# Mutating a minibinder against a DUF4398 domain-containing protein

Our target is a DUF4398 domain-containing protein.

Target sequence: MNTLTAKKSIQKACSLKFAALALGSALILTGCAGDPPSEQMAVTQSAVNEAVSGGGNQYAPLETKSAQDKWTQAQTALNEKNYEKAKQLAEQAEWDARLATRKTQAAKADAALQDAQKSIQQIREEGMINGELQQKQNQRQQ

Starting binder: YRDRRKKDMREEYRRMMRKYEKLQAQLRTMAKTMRNNSNSSKGKKGKKKLIKLLIILILSKMILKKQMQETQEIMRPLRPRERA

Computed backbone of the complex, before any changes:
Amino acid sequence: MNTLTAKKSIQKACSLKFAALALGSALILTGCAGDPPSEQMAVTQSAVNEAVSGGGNQYAPLETKSAQDKWTQAQTALNEKNYEKAKQLAEQAEWDARLATRKTQAAKADAALQDAQKSIQQIREEGMINGELQQKQNQRQQ
Amino acid sequence: YRDRRKKDMREEYRRMMRKYEKLQAQLRTMAKTMRNNSNSSKGKKGKKKLIKLLIILILSKMILKKQMQETQEIMRPLRPRERA
Repeated sequence: MNTLTAKKSIQKACSLKFAALALGSALILTGCAGDPPSEQMAVTQSAVNEAVSGGGNQYAPLETKSAQDKWTQAQTALNEKNYEKAKQLAEQAEWDARLATRKTQAAKADAALQDAQKSIQQIREEGMINGELQQKQNQRQQ
Repeated sequence: YRDRRKKDMREEYRRMMRKYEKLQAQLRTMAKTMRNNSNSSKGKKGKKKLIKLLIILILSKMILKKQMQETQEIMRPLRPRERA
């Protein structure tokens, strides 16, 4: 008696209407609360990891933080078996992470450009200073 | 949400394109400067510094071009999983 009662109680909490049918995969095929979004979760994890490892916390902190927060919320929803919410949050986290990566790489390119311009200007200023010293030495000899 | 992110991606693509154009212009300027100085005695140390800067800028340009191409792929309207 306890085995049958426990079986009914477990299924009652989640999918009472479907316990009467031998649907097997049918709940999964209906697609809503029945199947975990494992592909979206994997894609999002990869995108968030890329954003963080690429330096997103330094170069795109708002988008990286938003992606991490939504990724955490998606994992929480997944653990609660709220698969629709988990998928929506994971999709949002993916988009924020991809934006963070693009901003990060653009900022790195801009930093490299600024460093080159600064070094070129420093080289030009050193050349102007040396030229002045040589001109003063020539005036002394005259 | 997705439409807002696509708008943000278009804006970021435009920023990357402007940075790419600046990188190309700086590379042309450095290439002219290095050609003009090839016959002048500026010193081996200064020439090595310019070569290092040129390599860094070329690498930065290649990385940025890759990011722009990937952004265009993300913004394509017909992906099965997006149903756009």

Every structure and binding outcome here is a computed prediction, not a laboratory measurement.

## 1. R5M

We begin with the starting binder as our baseline. Its Arg5, in helix 1, lies against target Trp95 and forms a salt bridge with Asp96. Variant R5M behaves as a compromised binder in the prediction, with no reliable placement on the target. Methionine keeps a long side chain but has no charge, so the missing salt bridge is the likely cost.

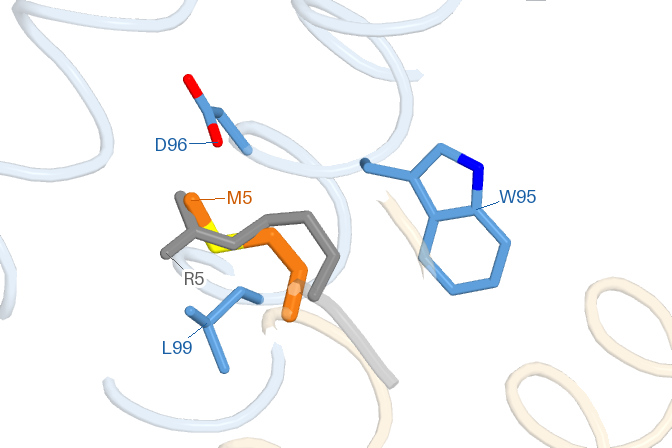
R5M laid onto the baseline pose, with the old side chain gray, the new one orange, and target Trp95, Asp96 and Leu99 blue. Throughout, dashed lines are the polar contacts of just the one model drawn; the text counts only contacts that most of the models share.

## 2. Y1R/L57Q

The binder's loop residue Tyr1 hydrogen-bonds to target Lys70 and Asp96 and touches Gln92. Its Leu57, in helix 2, meets target Leu113 and Ala116. Relative to the baseline, Y1R/L57Q is predicted to bind worse. No convincing complex emerges. Arginine might repel Lys70, or glutamine might suit a hydrophobic patch poorly; we cannot separate the two.

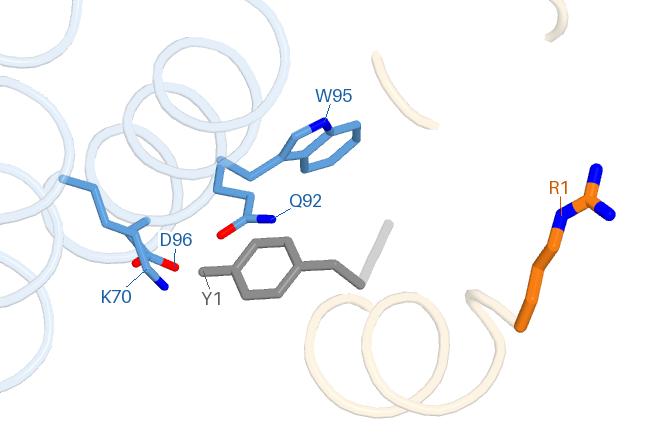
Y1R overlaid on the baseline pose, near target Lys70, Gln92, Trp95 and Asp96.

## 3. E12S/L50I

Binder Glu12, in helix 1, rests against target Leu99 and Lys103, while binder Leu50, in helix 2, meets target Ile123. If you make E12S/L50I, predicted binding goes down. The pose becomes uncertain. Serine may be too short to reach, or isoleucine's branching may fit less well.

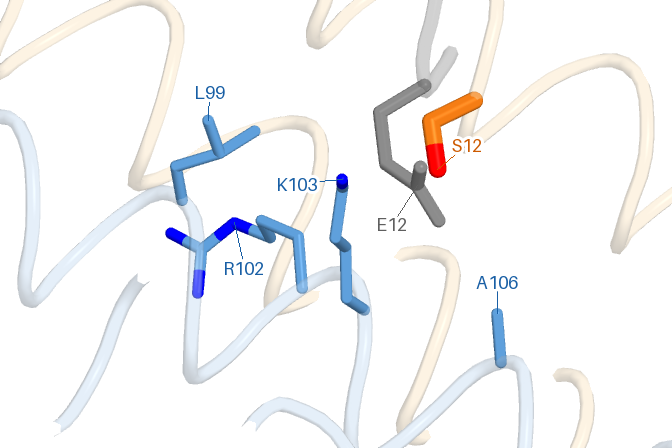
E12S overlaid on the baseline pose, near target Leu99, Arg102, Lys103 and Ala106.

## 4. R5Q/E12K

This candidate changes binder Arg5, the partner of target Trp95 and Asp96, and binder Glu12, beside target Leu99 and Lys103. Scoring R5Q/E12K predicts far poorer binding. The binder finds no dependable pose. Plausibly the costs add up: glutamine cannot form a salt bridge, and lysine brings positive charge toward Lys103.

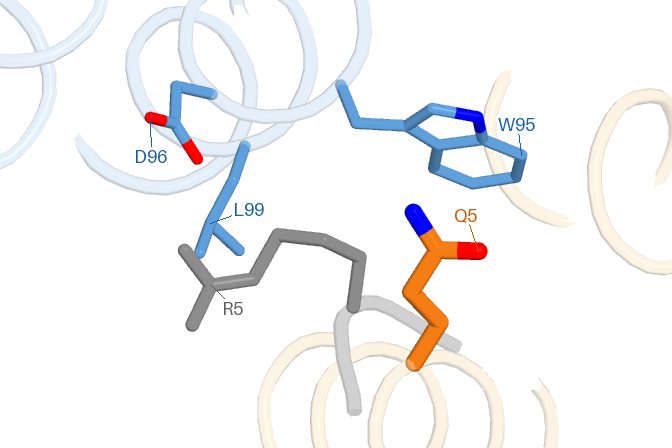
R5Q overlaid on the baseline pose, near target Trp95, Asp96 and Leu99.

## 5. E12Y

Now binder Glu12 changes alone, putting an aromatic ring where it touched target Leu99 and Lys103. E12Y versus the baseline is a predicted tie, so we keep glutamate. The pose shifts, and Tyr12 lies against target Lys103 and Ala106. Binder Met9 trades target Arg98 and Arg102 for Lys103. Gains and losses seem to balance, so negative charge at position 12 appears dispensable.

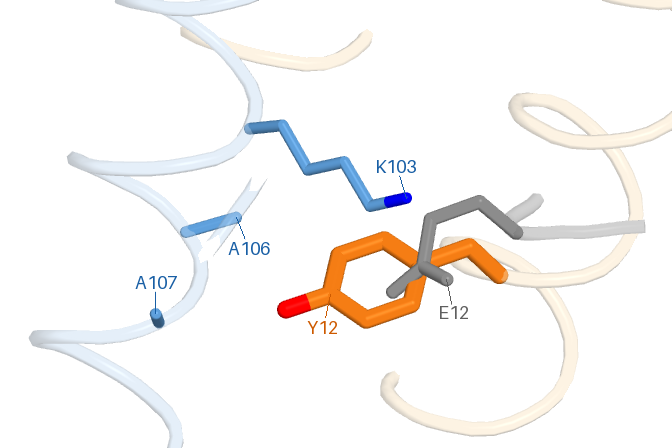
E12Y with the old binder laid onto the new pose, near target Lys103, Ala106 and Ala107.

## 6. Y1P

We return to binder Tyr1, with its hydrogen bonds to target Lys70 and Asp96. Checked in silico, Y1P looks like a large downgrade. No trustworthy pose remains. Proline has neither tyrosine's reach nor its hydroxyl, which probably leaves this end of the binder unanchored.

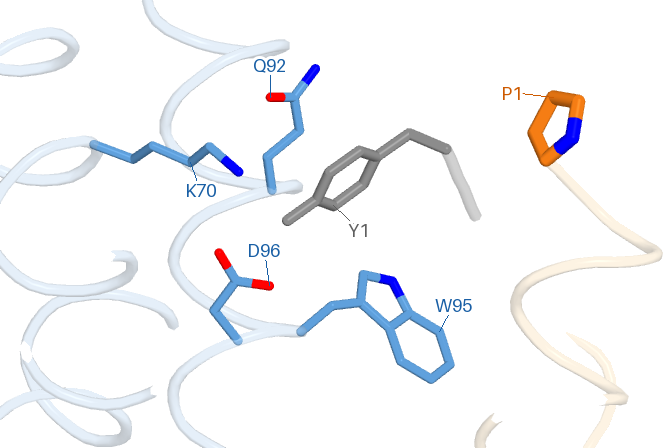
Y1P overlaid on the baseline pose, near target Lys70, Gln92, Trp95 and Asp96.

## 7. I74V

Late in helix 2, binder Ile74 sits against target Trp95 and Arg98. Variant I74V is modelled as equivalent to the baseline, and we leave it behind. Valine keeps the same partners, so isoleucine's extra carbon apparently adds little.

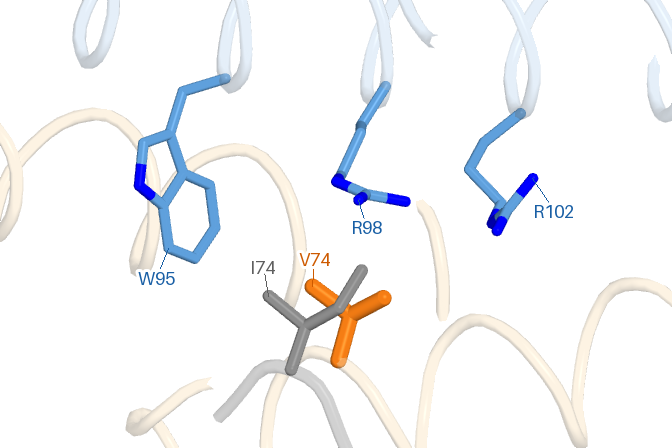
I74V beside target Trp95, Arg98 and Arg102.

## 8. L50I

Here binder Leu50, which contacts target Ile123, becomes isoleucine on its own. Relative to the baseline, L50I is expected to bind about the same, and leucine stays. Ile50 only grazes Ile123, yet that seems tolerable. This points to E12S, alone or in combination, as the trouble in candidate 3.

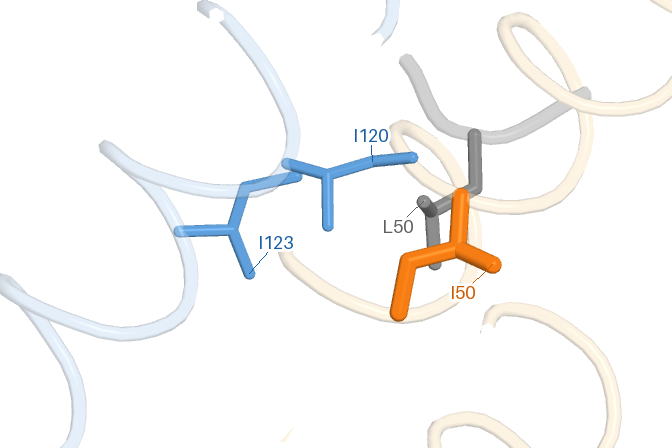
L50I beside target Ile120 and Ile123.

## 9. R5Y/K42F

Aromatic rings replace binder Arg5, which engages target Trp95 and Asp96, and binder Lys42, a helix 2 residue without a consistent partner. If you make R5Y/K42F, computed binding drops. The binder's placement is unreliable. Again we have removed the charge that pairs with Asp96, though K42F may contribute too.

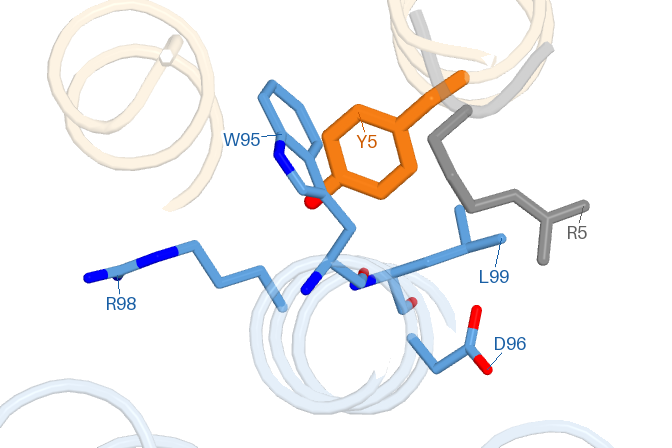
R5Y overlaid on the baseline pose, near target Trp95, Asp96, Arg98 and Leu99.

## 10. N37A/E70L

Binder Asn37 sits in a loop with no lasting target contact, and binder Glu70, in helix 2, forms a salt bridge with target Arg102. Scoring N37A/E70L predicts better binding, and this becomes our baseline.

Ala37 now touches target Ile129, and Leu70 lies along Arg102, which loses its contact with binder Met9. Arginine has a hydrocarbon stem as well as a charged tip, so nonpolar packing could help at either site. We cannot say which mutation deserves the credit.

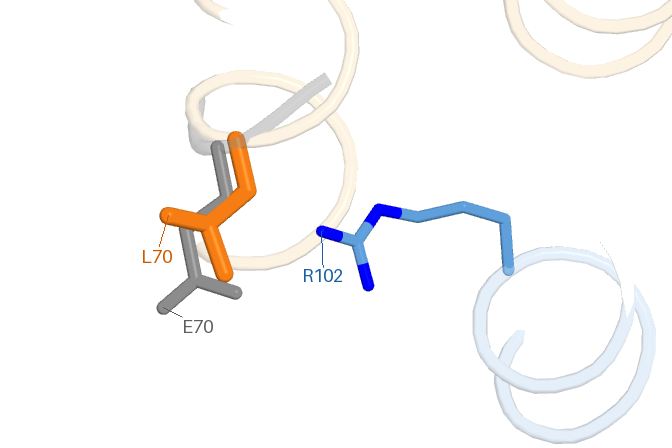
E70L beside target Arg102.

## 11. I74V/R81M

Binder Ile74 still touches target Trp95 and Arg98, while binder Arg81, in the tail, has no regular partner. For I74V/R81M versus the baseline, the predicted advantage goes to the baseline by a wide margin. No clear pose forms. Valine was neutral on the earlier baseline, so suspicion falls on R81M or the new combination, but the contacts offer no explanation.

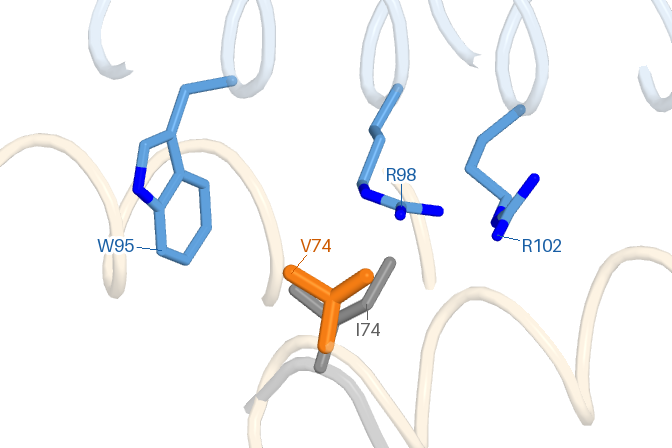
I74V overlaid on the baseline pose, near target Trp95, Arg98 and Arg102.

## 12. L57S

In this baseline, binder Leu57 nestles against target Ala112 and Ala116. Checked in silico, L57S looks like a severe downgrade. The complex cannot be modelled with confidence. Those small alanines probably need a sizeable hydrophobic partner to cover them, and serine is short and polar.

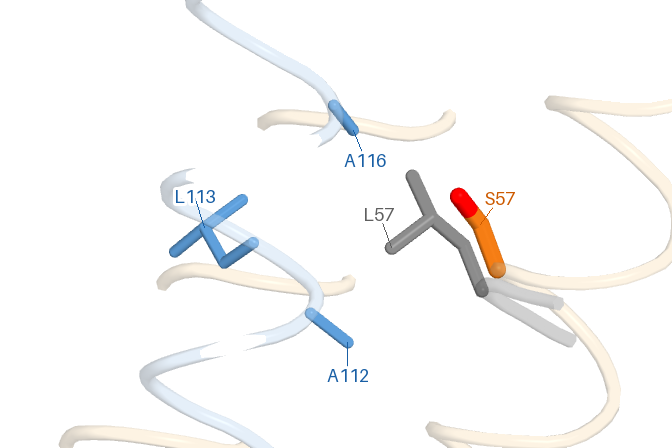
L57S overlaid on the baseline pose, near target Ala112, Leu113 and Ala116.

## 13. K6I

Binder Lys6, in helix 1, leans on target Trp95. Variant K6I behaves as a badly compromised binder in the prediction, and its pose is unresolved. A flexible lysine can drape over an aromatic ring and offer it positive charge; stiff, branched isoleucine may be a poor substitute.

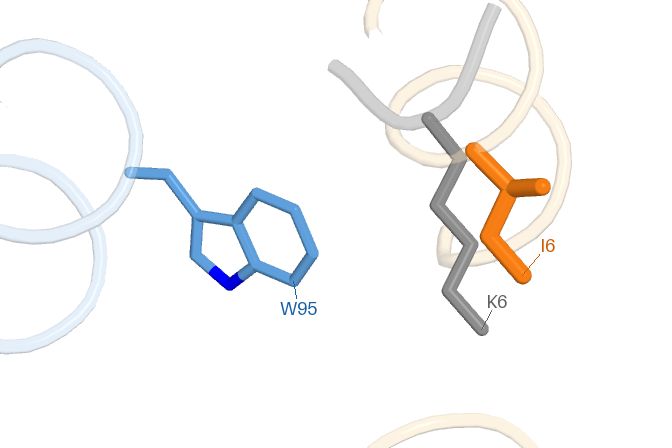
K6I overlaid on the baseline pose, near target Trp95.

## 14. L50Q

Binder Leu50 now contacts target Ile123 and Ile129. Relative to the baseline, L50Q is predicted to bind worse. We get no reliable pose. Since isoleucine was tolerated earlier, hydrophobic character probably matters more here than exact shape.

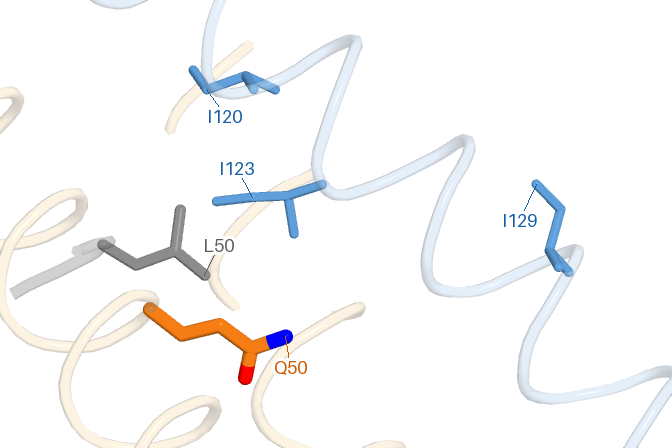
L50Q beside target Ile120, Ile123 and Ile129.

## 15. K22Y/N36F

Both mutations fall in binder helix 1, where Lys22 touches target Leu113 and the binder's Asn36 has no stable partner. If you make K22Y/N36F, predicted binding goes down. Tyr22 keeps Leu113 and adds packing and a hydrogen bond with target Gln117, while Phe36 stays unengaged. But binder Glu12 loses target Arg102, and binder Leu23 loses Leu113. Those losses may outweigh the local gain.

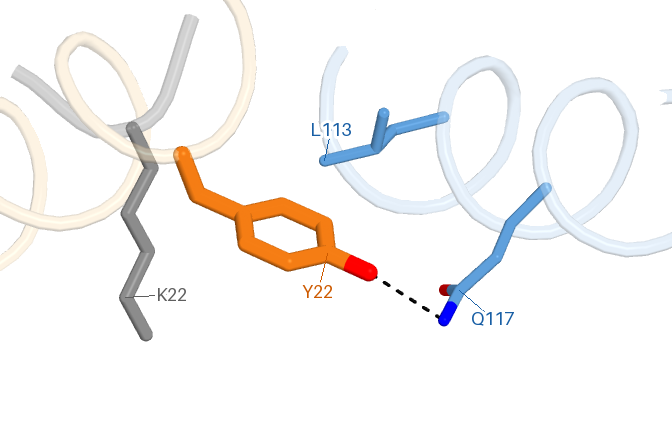
K22Y beside target Leu113 and Gln117.

## 16. D8N

Binder Asp8, in helix 1, rests against target Leu99, and asparagine is its neutral counterpart. Scoring D8N predicts much poorer binding. No settled pose appears. The leucine contact does not explain this; perhaps the negative charge steadies a stretch of binder crowded with arginines and lysines.

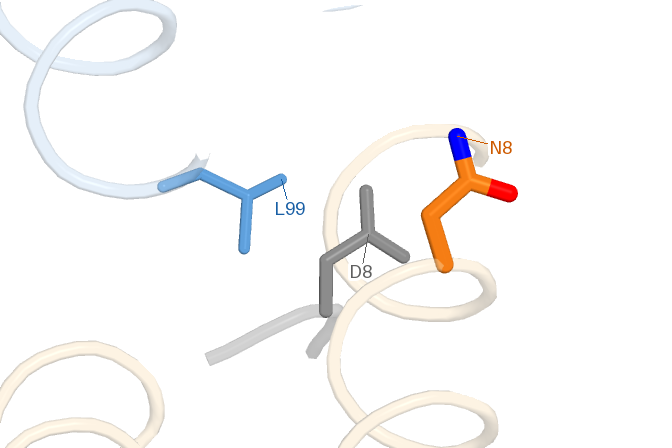
D8N beside target Leu99.

## 17. I74D

This candidate puts a charge in place of binder Ile74, the hydrophobic neighbor of target Trp95 and Arg98. For I74D versus the baseline, the predicted advantage goes strongly to the variant, and we carry it forward.

Asp74 still touches Trp95 and forms salt bridges with target Arg98 and Arg102. Among other shifts, binder Met9 regains Arg102 and binder Gln26 hydrogen-bonds to target Gln117, while binder Tyr1 loses its hydrogen bond to target Lys70. The likely explanation is charge pairing with the arginines, which neither isoleucine nor valine can offer.

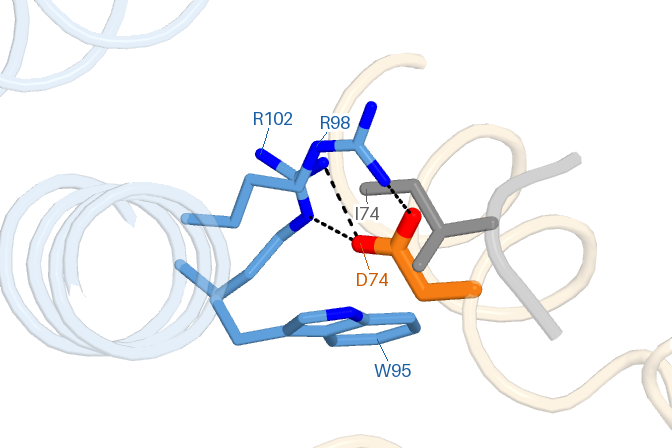
I74D beside target Trp95, Arg98 and Arg102.

## 18. S60L

Midway along helix 2, binder Ser60 faces target Ala109. Checked in silico, S60L looks like a major downgrade. Leu60 contacts target Ala112 instead, binder Leu57 loses target Ala112 and Leu113, and binder Met9 loses target Arg102. The extra bulk seems to crowd out existing packing.

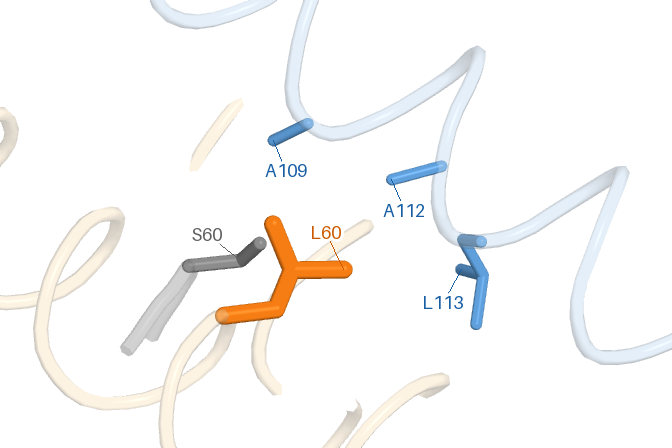
S60L beside target Ala109, Ala112 and Leu113.

## 19. N39R/G46R

The binder's loop residue Asn39 has no persistent contact, and its Gly46, in helix 2, just brushes target Ile123, Met128 and Ile129. Variant N39R/G46R is modelled as a severely compromised binder. Arg39 stays unengaged and Arg46 reaches Ile123. Some contacts appear elsewhere, but binder Lys19 loses target Ala106, binder Thr33 loses Ile129, and the hydrogen bond to target Gln117 goes. A bulky charge may suit this hydrophobic corner poorly, though neither mutation is tested alone.

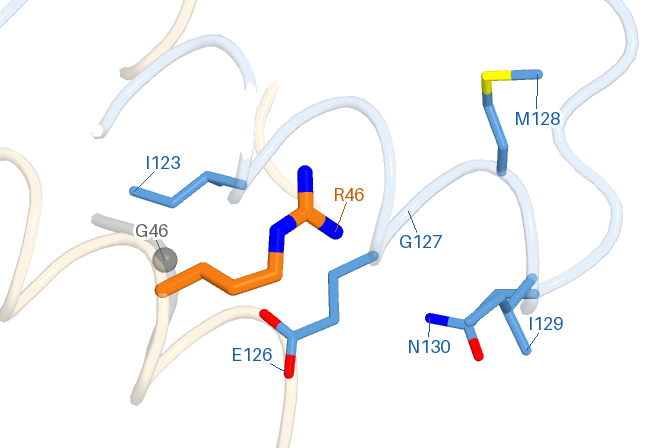
G46R beside target Ile123, Glu126, Met128 and Ile129.

## What this target wants

The best design is candidate 17, carrying N37A/E70L/I74D, and it is predicted to bind far better than the start.

Final binder: YRDRRKKDMREEYRRMMRKYEKLQAQLRTMAKTMRNASNSSKGKKGKKKLIKLLIILILSKMILKKQMQLTQEDMRPLRPRERA

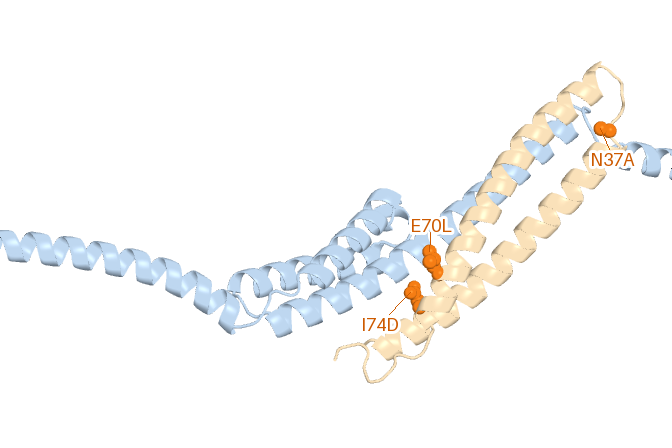
The final complex, with the target pale blue, the binder pale orange, and the N37A/E70L/I74D side chains as orange spheres.

So what should you take away? Around target Trp95 and Asp96, the predictions favor a binder with tyrosine at position 1, a salt-bridging arginine at 5 and a flexible lysine at 6. They also favor keeping binder Asp8. Opposite target Arg98 and Arg102, they favor aspartate at 74, the clearest gain from a single mutation. Binder Ala37 and Leu70 are supported only as a pair.

From target Ala109 to Ile129, the preference turns to close, mostly hydrophobic packing: a small binder residue at 60, leucine at 57 and a nonpolar side chain at 50. The predictions argue against making those leucines polar, adding bulk at 60, or removing the charges at 5, 6 and 8. And check the whole interface after each mutation, because a new contact can come at the expense of existing ones.